# An antibody Fv against an Activator of Hsp90 ATPase 1 family protein

Let's begin with an arginine. It stands on a β-strand of our target, an Activator of Hsp90 ATPase 1 family protein, carrying a positive charge in a site rich in acidic and aromatic side chains.

Here is the target: MYSTLRYTLESNGTTYENDNINASLLVELISNLELQEFVVLQPSELVEGSMYMQAAALEEPGQMVAEIRLQEGEDGFRHYSCRTTDTTGIIQWFLDYWGKQQLPQLESWQDITHEFD

And here is our starting Fv: VH: QVQLQQSGPRLVRPSQTLSLTCAISGDSITNFRLAWSWIRQSPSRGLEWLGRTAYLRRWKNDYAVSVKSRITVNPDTSRNQFTLQLNSVTPEDTALYYCARGVLDRAGSLDPGSFYWGQGTLVTVSS VL: QSALTQPASVSGSPGQSITISCTGTSSDVGDYYGFNWYQQHPDKAPKVLLYEDNYRRSGVSSRFSGSKSGNTASLTISGLQAEDQADYHCSSVKKDRTVVFGGGTKLTVL

A model of the two together, with the target as the first chain:
Amino acid sequence: MYSTLRYTLESNGTTYENDNINASLLVELISNLELQEFVVLQPSELVEGSMYMQAAALEEPGQMVAEIRLQEGEDGFRHYSCRTTDTTGIIQWFLDYWGKQQLPQLESWQDITHEFD
Amino acid sequence: QVQLQQSGPRLVRPSQTLSLTCAISGDSITNFRLAWSWIRQSPSRGLEWLGRTAYLRRWKNDYAVSVKSRITVNPDTSRNQFTLQLNSVTPEDTALYYCARGVLDRAGSLDPGSFYWGQGTLVTVSS
Amino acid sequence: QSALTQPASVSGSPGQSITISCTGTSSDVGDYYGFNWYQQHPDKAPKVLLYEDNYRRSGVSSRFSGSKSGNTASLTISGLQAEDQADYHCSSVKKDRTVVFGGGTKLTVL
Repeated sequence: MYSTLRYTLESNGTTYENDNINASLLVELISNLELQEFVVLQPSELVEGSMYMQAAALEEPGQMVAEIRLQEGEDGFRHYSCRTTDTTGIIQWFLDYWGKQQLPQLESWQDITHEFD
Repeated sequence: QVQLQQSGPRLVRPSQTLSLTCAISGDSITNFRLAWSWIRQSPSRGLEWLGRTAYLRRWKNDYAVSVKSRITVNPDTSRNQFTLQLNSVTPEDTALYYCARGVLDRAGSLDPGSFYWGQGTLVTVSS
Repeated sequence: QSALTQPASVSGSPGQSITISCTGTSSDVGDYYGFNWYQQHPDKAPKVLLYEDNYRRSGVSSRFSGSKSGNTASLTISGLQAEDQADYHCSSVKKDRTVVFGGGTKLTVL
């Protein structure tokens, strides 16, 4: 279990410390992702093996990507990516990750770990 | 397979502009997870990162403080390449110049290192 | 003058382990977001070995390992081999998003 789990949230040059993060903020930033460019939500400990979750707006209108990085072994990782136009879906993934320490189901996400090699 | 091919002059006179080109194959310069950098190496200063450009809905450039007033990194999406322009060069800009591709760690752009390097171009600045 | 301090040289014999340090000049631990390690043989471009302190690039031997404590990163090479003789460079991303390199370390395998 998590001993003292805290999150940091980064968006558009602003870092929100744990005590300033809430559901309304996550909804606001992700609903305005084109203006915010990106959000990165990082726990102080692994959440179900995950090191962080992020989302970014893409060039095509309404297109976004959500990504999650999982630790693999002592010194490696896997990185998964999902392109979508579903803002509500991304919001729900972030709320579950932050509020419930639950990961999305990653079976349909693309493993893009090779892009870091 | 990603490859970076450099081109440009090897001799530049003091006070002029050093201009180098890096052509990319195997990746798109607009891939939002990638960053495109210029790095130089000289005996007196070792490796020196000069700057980077990356595309996420718009081009974002970051430059080393030591050259920030003189440097521009220009992407060219139609040719899938990027250029270095370094103005007002002096003999202290003599170095082996590399272009490099890195992967951004997060959308917030922490660079996990430069995984692919061009072949290098030795540029001499002298009369 | 580099923003990261490395020893100028290190030597070891085949089969030994050696460690190369890389220390940030800022006293603020949060100024450096992760350390990368490069190997460079003569007349070749640098090649990344480790990134984000201890992740190993695909194809790099597990004899290379990394660690970090505060603003100091360490590269450890176990089971030294003749082909490990090279220059080793560290780099890090600073909080202003700029990248800095160490001065480099020449490893001699005796």

Every structure is modeled, and every verdict on binding is a prediction from the computed interface, with nothing measured.

Numbering runs sequentially along each chain, following no antibody scheme. I call antibody residues heavy or light, and unlabeled residues are the target's. Our arginine, Arg69, starts out salt-bridged to heavy Asp105 and light Glu52. Each variant is built on the current lead and compared with it.

## Heavy Tyr116→Phe

Heavy Tyr116→Phe ranks about the same, so we keep the starting design. This CDR-H3 tyrosine only grazes Asp117, and phenylalanine makes no lasting contact. The hydroxyl seems to contribute little here.

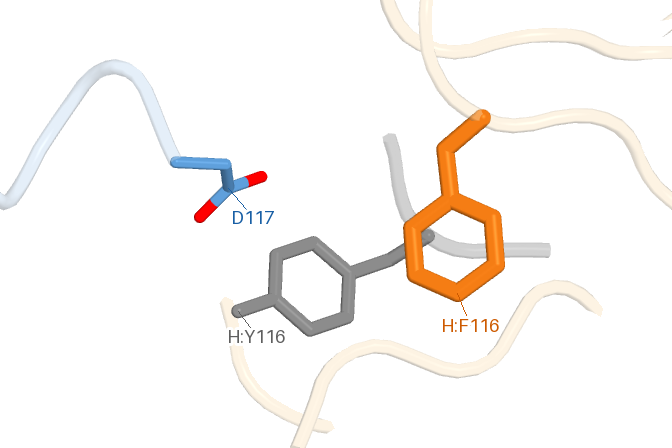
Heavy Tyr116→Phe near Asp117, with the old side chain gray, the new one orange and target residues blue. These views use one predicted model apiece and draw its polar contacts as dashes; only those that persist from model to model count as bonds in the text.

## Heavy Arg57→Trp

Heavy Arg57→Trp is predicted to weaken binding. The CDR-H2 arginine lies against Glu34, Ala57 and Leu58, forming a salt bridge with Glu34 and a hydrogen bond to the Leu58 backbone. Tryptophan offers just a backbone-to-backbone hydrogen bond with Glu59. A rigid, neutral ring apparently cannot replace that flexible cation, and arginine stays.

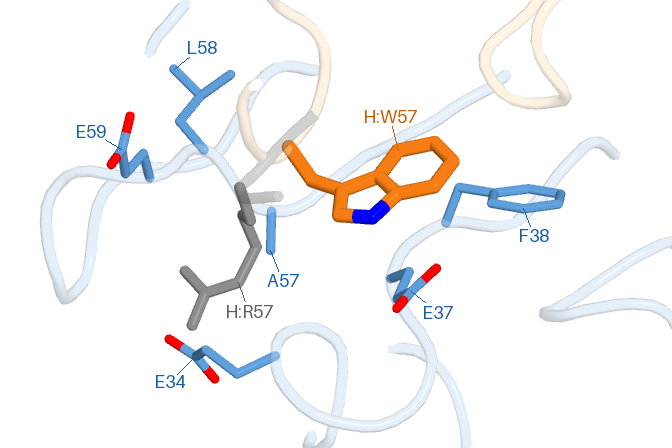
Heavy Arg57→Trp with Glu34, Ala57, Leu58 and Glu59.

## Heavy Arg57→Tyr and light Arg57→Trp

Together, heavy Arg57→Tyr and light Arg57→Trp rank far worse and are dropped. This variant cannot be placed reliably, so its contacts are unknown. Heavy Arg57 has more to lose, since light Arg57 merely brushes Asp117, but we cannot separate their effects.

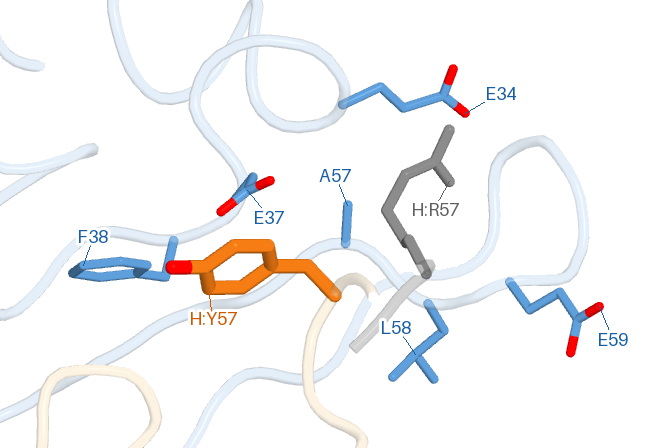
Heavy Arg57→Tyr, overlaid on the earlier design's pose, near Glu34, Ala57 and Leu58.

## Heavy Pro112→Val

Heavy Pro112→Val is predicted to stabilize the complex greatly, and this variant becomes the current lead. Proline has no regular partner, whereas valine rests against Phe116 in a target helix. Heavy Asp105 also reaches Phe116 and hydrogen-bonds to Gln54, though it approaches the like-charged Glu67, and two backbone hydrogen bonds disappear elsewhere. The gain may reflect hydrophobic packing, a CDR-H3 freed from proline's constraint, or both.

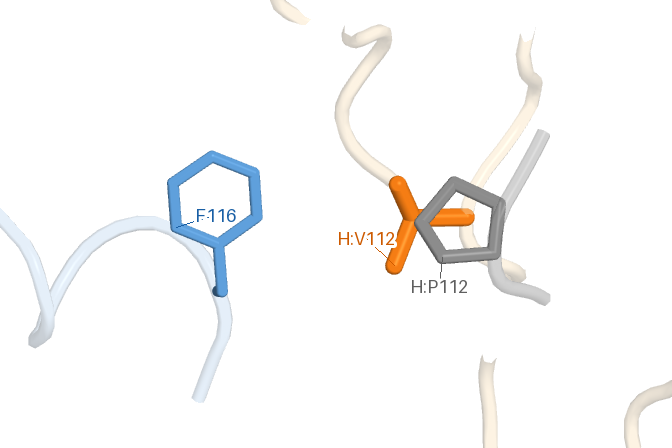
Heavy Pro112→Val beside Phe116.

## Light Asn54→Gln

With light Asn54→Gln, predicted binding is essentially unchanged. The longer CDR-L2 amide skims Glu74 instead of Asp75, and light Tyr51 picks up contact with Phe116. Neither amide engages the target firmly, and we retain asparagine.

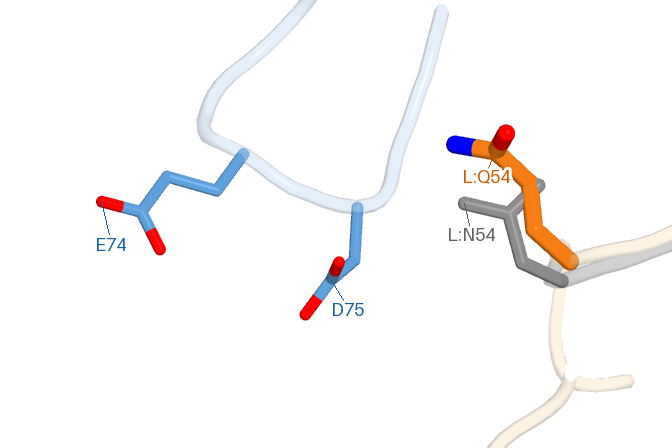
Light Asn54→Gln near Glu74 and Asp75.

## Heavy Phe32→Ile and heavy Arg106→Gly

Combining heavy Phe32→Ile with heavy Arg106→Gly is predicted to weaken binding sharply. In CDR-H1, isoleucine gives up the ring's packing against Leu58 and Val65. In CDR-H3, glycine keeps a backbone hydrogen bond to Gln54 but loses Val40, Tyr52 and the hydrogen bond to Gln42. Heavy Val112 also leaves Phe116. Either substitution could be responsible, and neither goes forward.

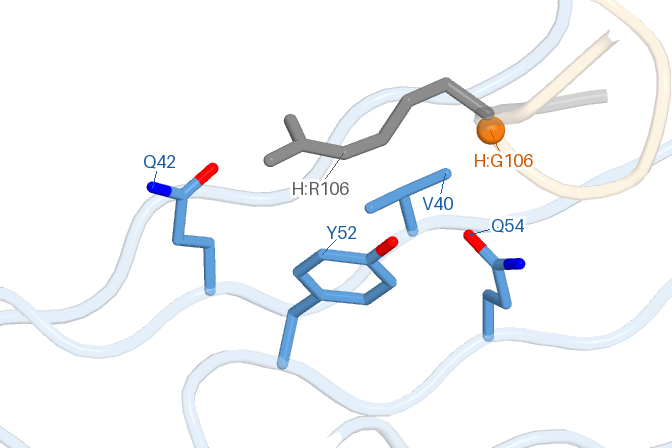
Heavy Arg106→Gly with Val40, Gln42, Tyr52 and Gln54.

## Heavy Phe32→Tyr and heavy Leu110→Arg

The variant with heavy Phe32→Tyr and heavy Leu110→Arg ranks better, and both join the current lead. Tyrosine preserves the aromatic packing against Leu58 and Val65. The CDR-H3 arginine just reaches Glu10, where leucine has no stable contact. Extra positive charge may suit this acidic target, but the contacts don't tell us which substitution helps.

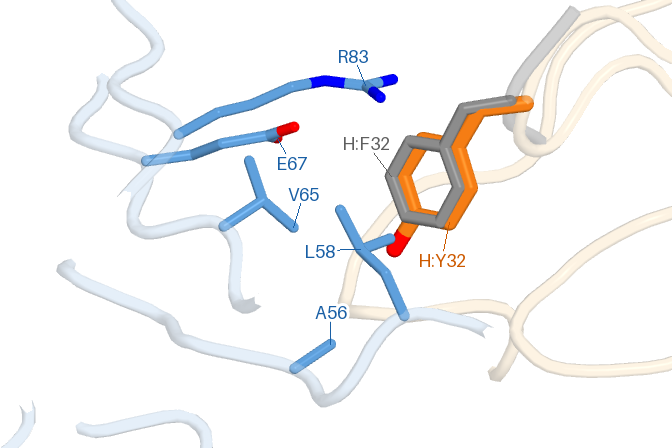
Heavy Phe32→Tyr with Leu58, Val65 and Glu67.

## Light Ser58→Tyr

Light Ser58→Tyr leaves the ranking about level. This CDR-L2 position exchanges a backbone hydrogen bond to Asp117 for packing against it, while heavy Asp105 and light Tyr51 lose interactions with Phe116. Gains and losses plausibly cancel, and serine remains.

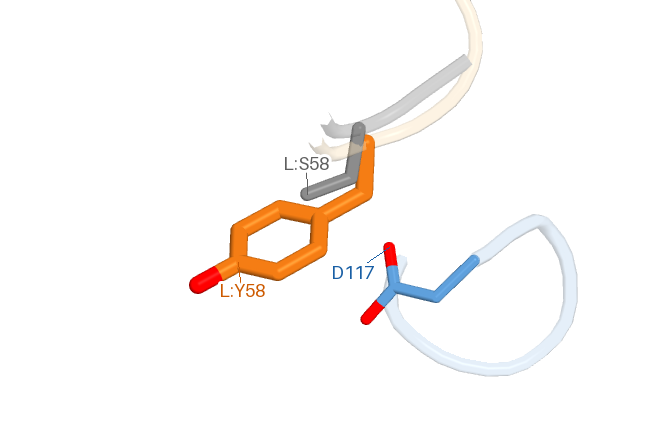
Light Ser58→Tyr beside Asp117.

## Heavy Arg110→Pro and light Arg56→Ser

Heavy Arg110→Pro plus light Arg56→Ser is predicted to destabilize the complex severely, so both arginines stay. Serine removes the CDR-L2 salt bridge to Asp75 in a target loop. Proline loses the faint Glu10 contact and might reshape CDR-H3, where heavy Asp105 loses its hydrogen bonds to Tyr52 and Gln54. We cannot apportion the damage.

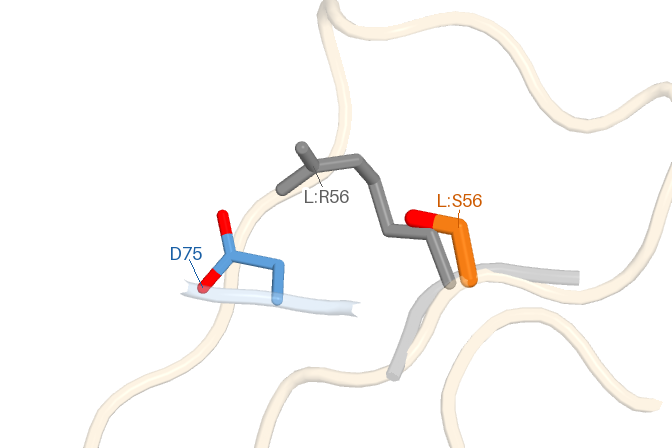
Light Arg56→Ser beside Asp75.

## Heavy Arg106→Phe

Heavy Arg106→Phe ranks worse and is set aside. The ring finds plenty of company in Gln54, Ala55, Ala56, Val65 and Glu67. Yet it abandons Val40, Tyr52 and the hydrogen bonds to Gln42 and Gln54. These strands seem to prefer arginine's long stem and polar tip.

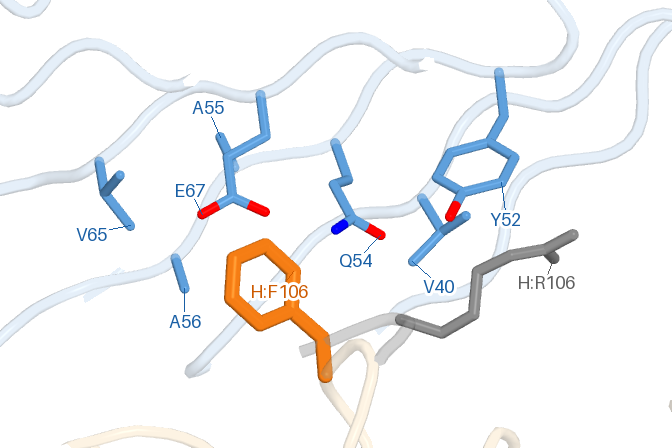
Heavy Arg106→Phe with Val40, Tyr52, Gln54, Ala56 and Val65.

## Heavy Asp105→Tyr and light Arg56→Asn

Pairing heavy Asp105→Tyr with light Arg56→Asn ranks far worse, leaving the current lead in place. The respective salt bridges to Arg69 and Asp75 vanish, tyrosine settles against Ala56, and the antibody shifts on the target. Heavy Arg33 also loses its bridge to Glu67. Those charge pairs may help fix the orientation.

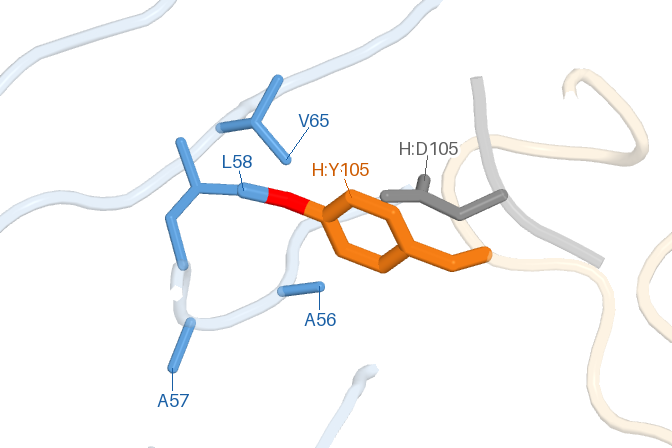
Heavy Asp105→Tyr near Ala56, Leu58 and Val65, with the old binder overlaid on the new pose.

## Heavy Asp105→Leu

On its own, heavy Asp105→Leu is predicted to weaken binding greatly. Aspartate bridges to Arg69, hydrogen-bonds to Tyr52 and Gln54, and lies against Phe116. Leucine only skirts them all. The carboxylate's polar network apparently outweighs any repulsion from Glu67, so we keep it.

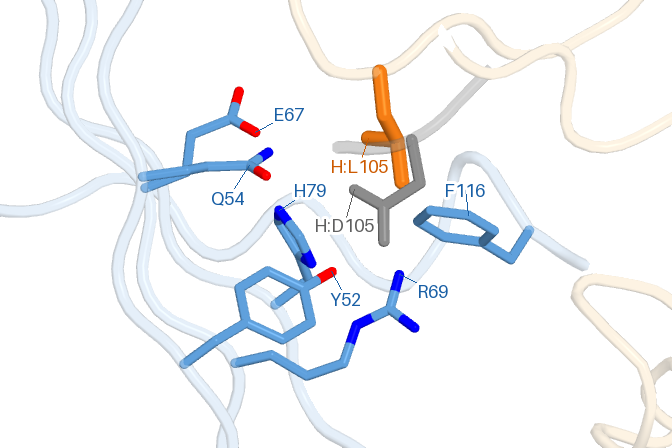
Heavy Asp105→Leu with Tyr52, Gln54, Glu67, Arg69 and Phe116.

## Heavy Arg57→Asp

The charge reversal heavy Arg57→Asp ranks far worse and is discarded. Arginine's contacts with Glu34, Ala57 and Leu58 give way to hydrogen bonds with the Glu59 and Glu60 backbones and a salt bridge with Arg83. Meanwhile, heavy Arg58 loses its bridge to Glu37, and heavy Tyr55 its hydrogen bond to Glu59. Despite its new partners, aspartate probably fits poorly among so many glutamates.

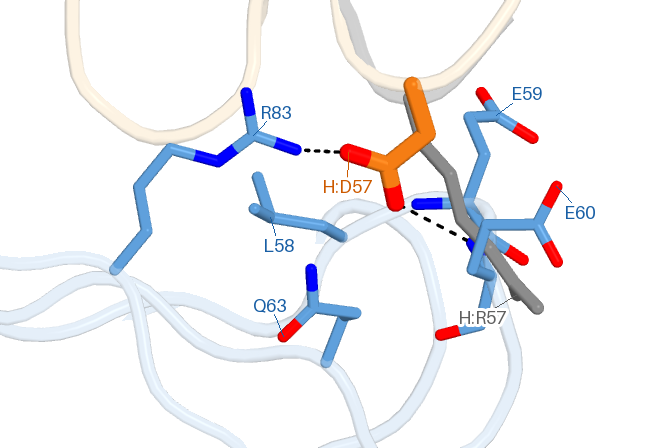
Heavy Arg57→Asp near Glu59, Glu60 and Arg83, with the old binder overlaid on the new pose.

## Light Glu52→Asn

Light Glu52→Asn is predicted to destabilize the complex. The shorter, neutral CDR-L2 side chain hardly reaches Arg69, ending that salt bridge, and heavy Asp105 loses its Gln54 hydrogen bond and Phe116 packing. Arg69 seems best served by both acidic partners, so glutamate stays.

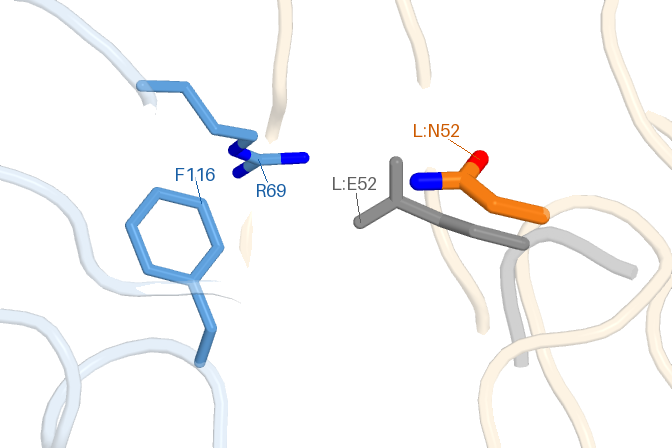
Light Glu52→Asn with Arg69 and Phe116.

## Heavy Ala107→Gly

Heavy Ala107→Gly is predicted to strengthen binding and enters the current lead. Alanine sits against Phe38, while glycine only brushes Phe38 and Gln54, and heavy Arg57 loses a hydrogen bond to the Glu34 backbone. The contacts don't explain this gain. Perhaps glycine eases strain in CDR-H3.

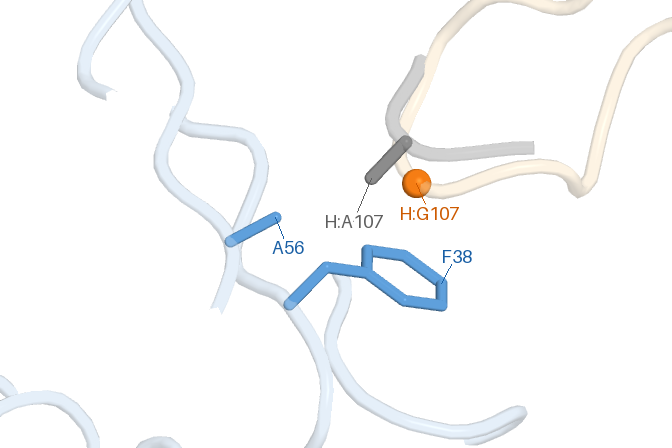
Heavy Ala107→Gly near Phe38 and Ala56.

## Heavy Tyr55→His and heavy Phe115→Met

Heavy Tyr55→His with heavy Phe115→Met ranks much like the current lead, and neither is adopted. Histidine preserves the CDR-H2 hydrogen bond to Glu59 without the packing. In CDR-H3, methionine holds Asp117 but releases Phe116. Hydrogen bonds gained elsewhere, to Glu34 and Asp117, may compensate.

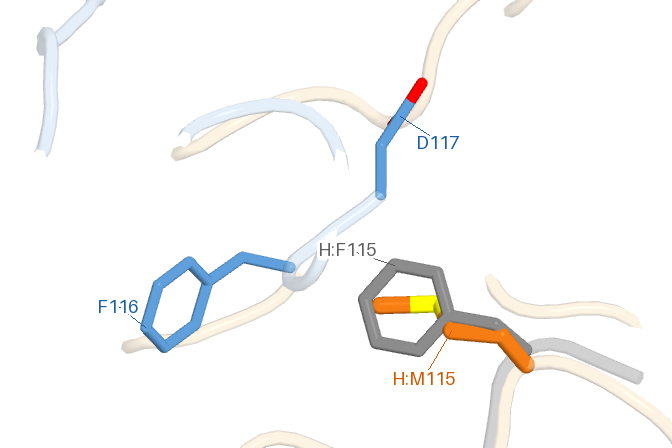
Heavy Phe115→Met with Phe116 and Asp117.

## The design with heavy Phe32→Tyr, Ala107→Gly, Leu110→Arg and Pro112→Val

Our best design carries these four heavy-chain substitutions and ranks far better than the start.

Here is its sequence: VH: QVQLQQSGPRLVRPSQTLSLTCAISGDSITNYRLAWSWIRQSPSRGLEWLGRTAYLRRWKNDYAVSVKSRITVNPDTSRNQFTLQLNSVTPEDTALYYCARGVLDRGGSRDVGSFYWGQGTLVTVSS VL: QSALTQPASVSGSPGQSITISCTGTSSDVGDYYGFNWYQQHPDKAPKVLLYEDNYRRSGVSSRFSGSKSGNTASLTISGLQAEDQADYHCSSVKKDRTVVFGGGTKLTVL

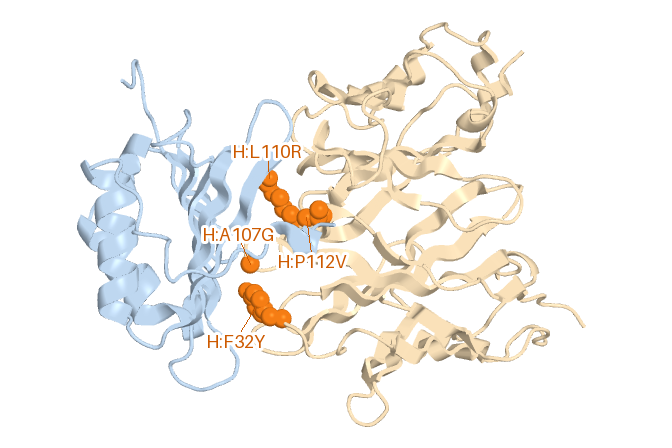
The whole final complex, with the target pale blue, the binder pale orange and side chains that differ from the start as orange spheres.

So what does this target want? The predictions favor matched charges: heavy Asp105 and light Glu52 around Arg69, with arginines facing the acidic residues. Light Arg56 meets Asp75, although we only see it replaced alongside other substitutions. Heavy Arg33 and heavy Arg58 also form salt bridges, but remain untested.

They also favor arginine at heavy 57 and heavy 106, where its long stem can pack, and valine at heavy 112 against Phe116. The best design keeps an aromatic ring at heavy 32 over Leu58 and Val65, with arginine at heavy 110 and glycine at heavy 107.

They disfavor neutralizing Arg69's partners, putting an aromatic or acidic residue at heavy 57, and trading heavy Arg106's polar contacts for ring packing. Judge each new contact against the ones it displaces.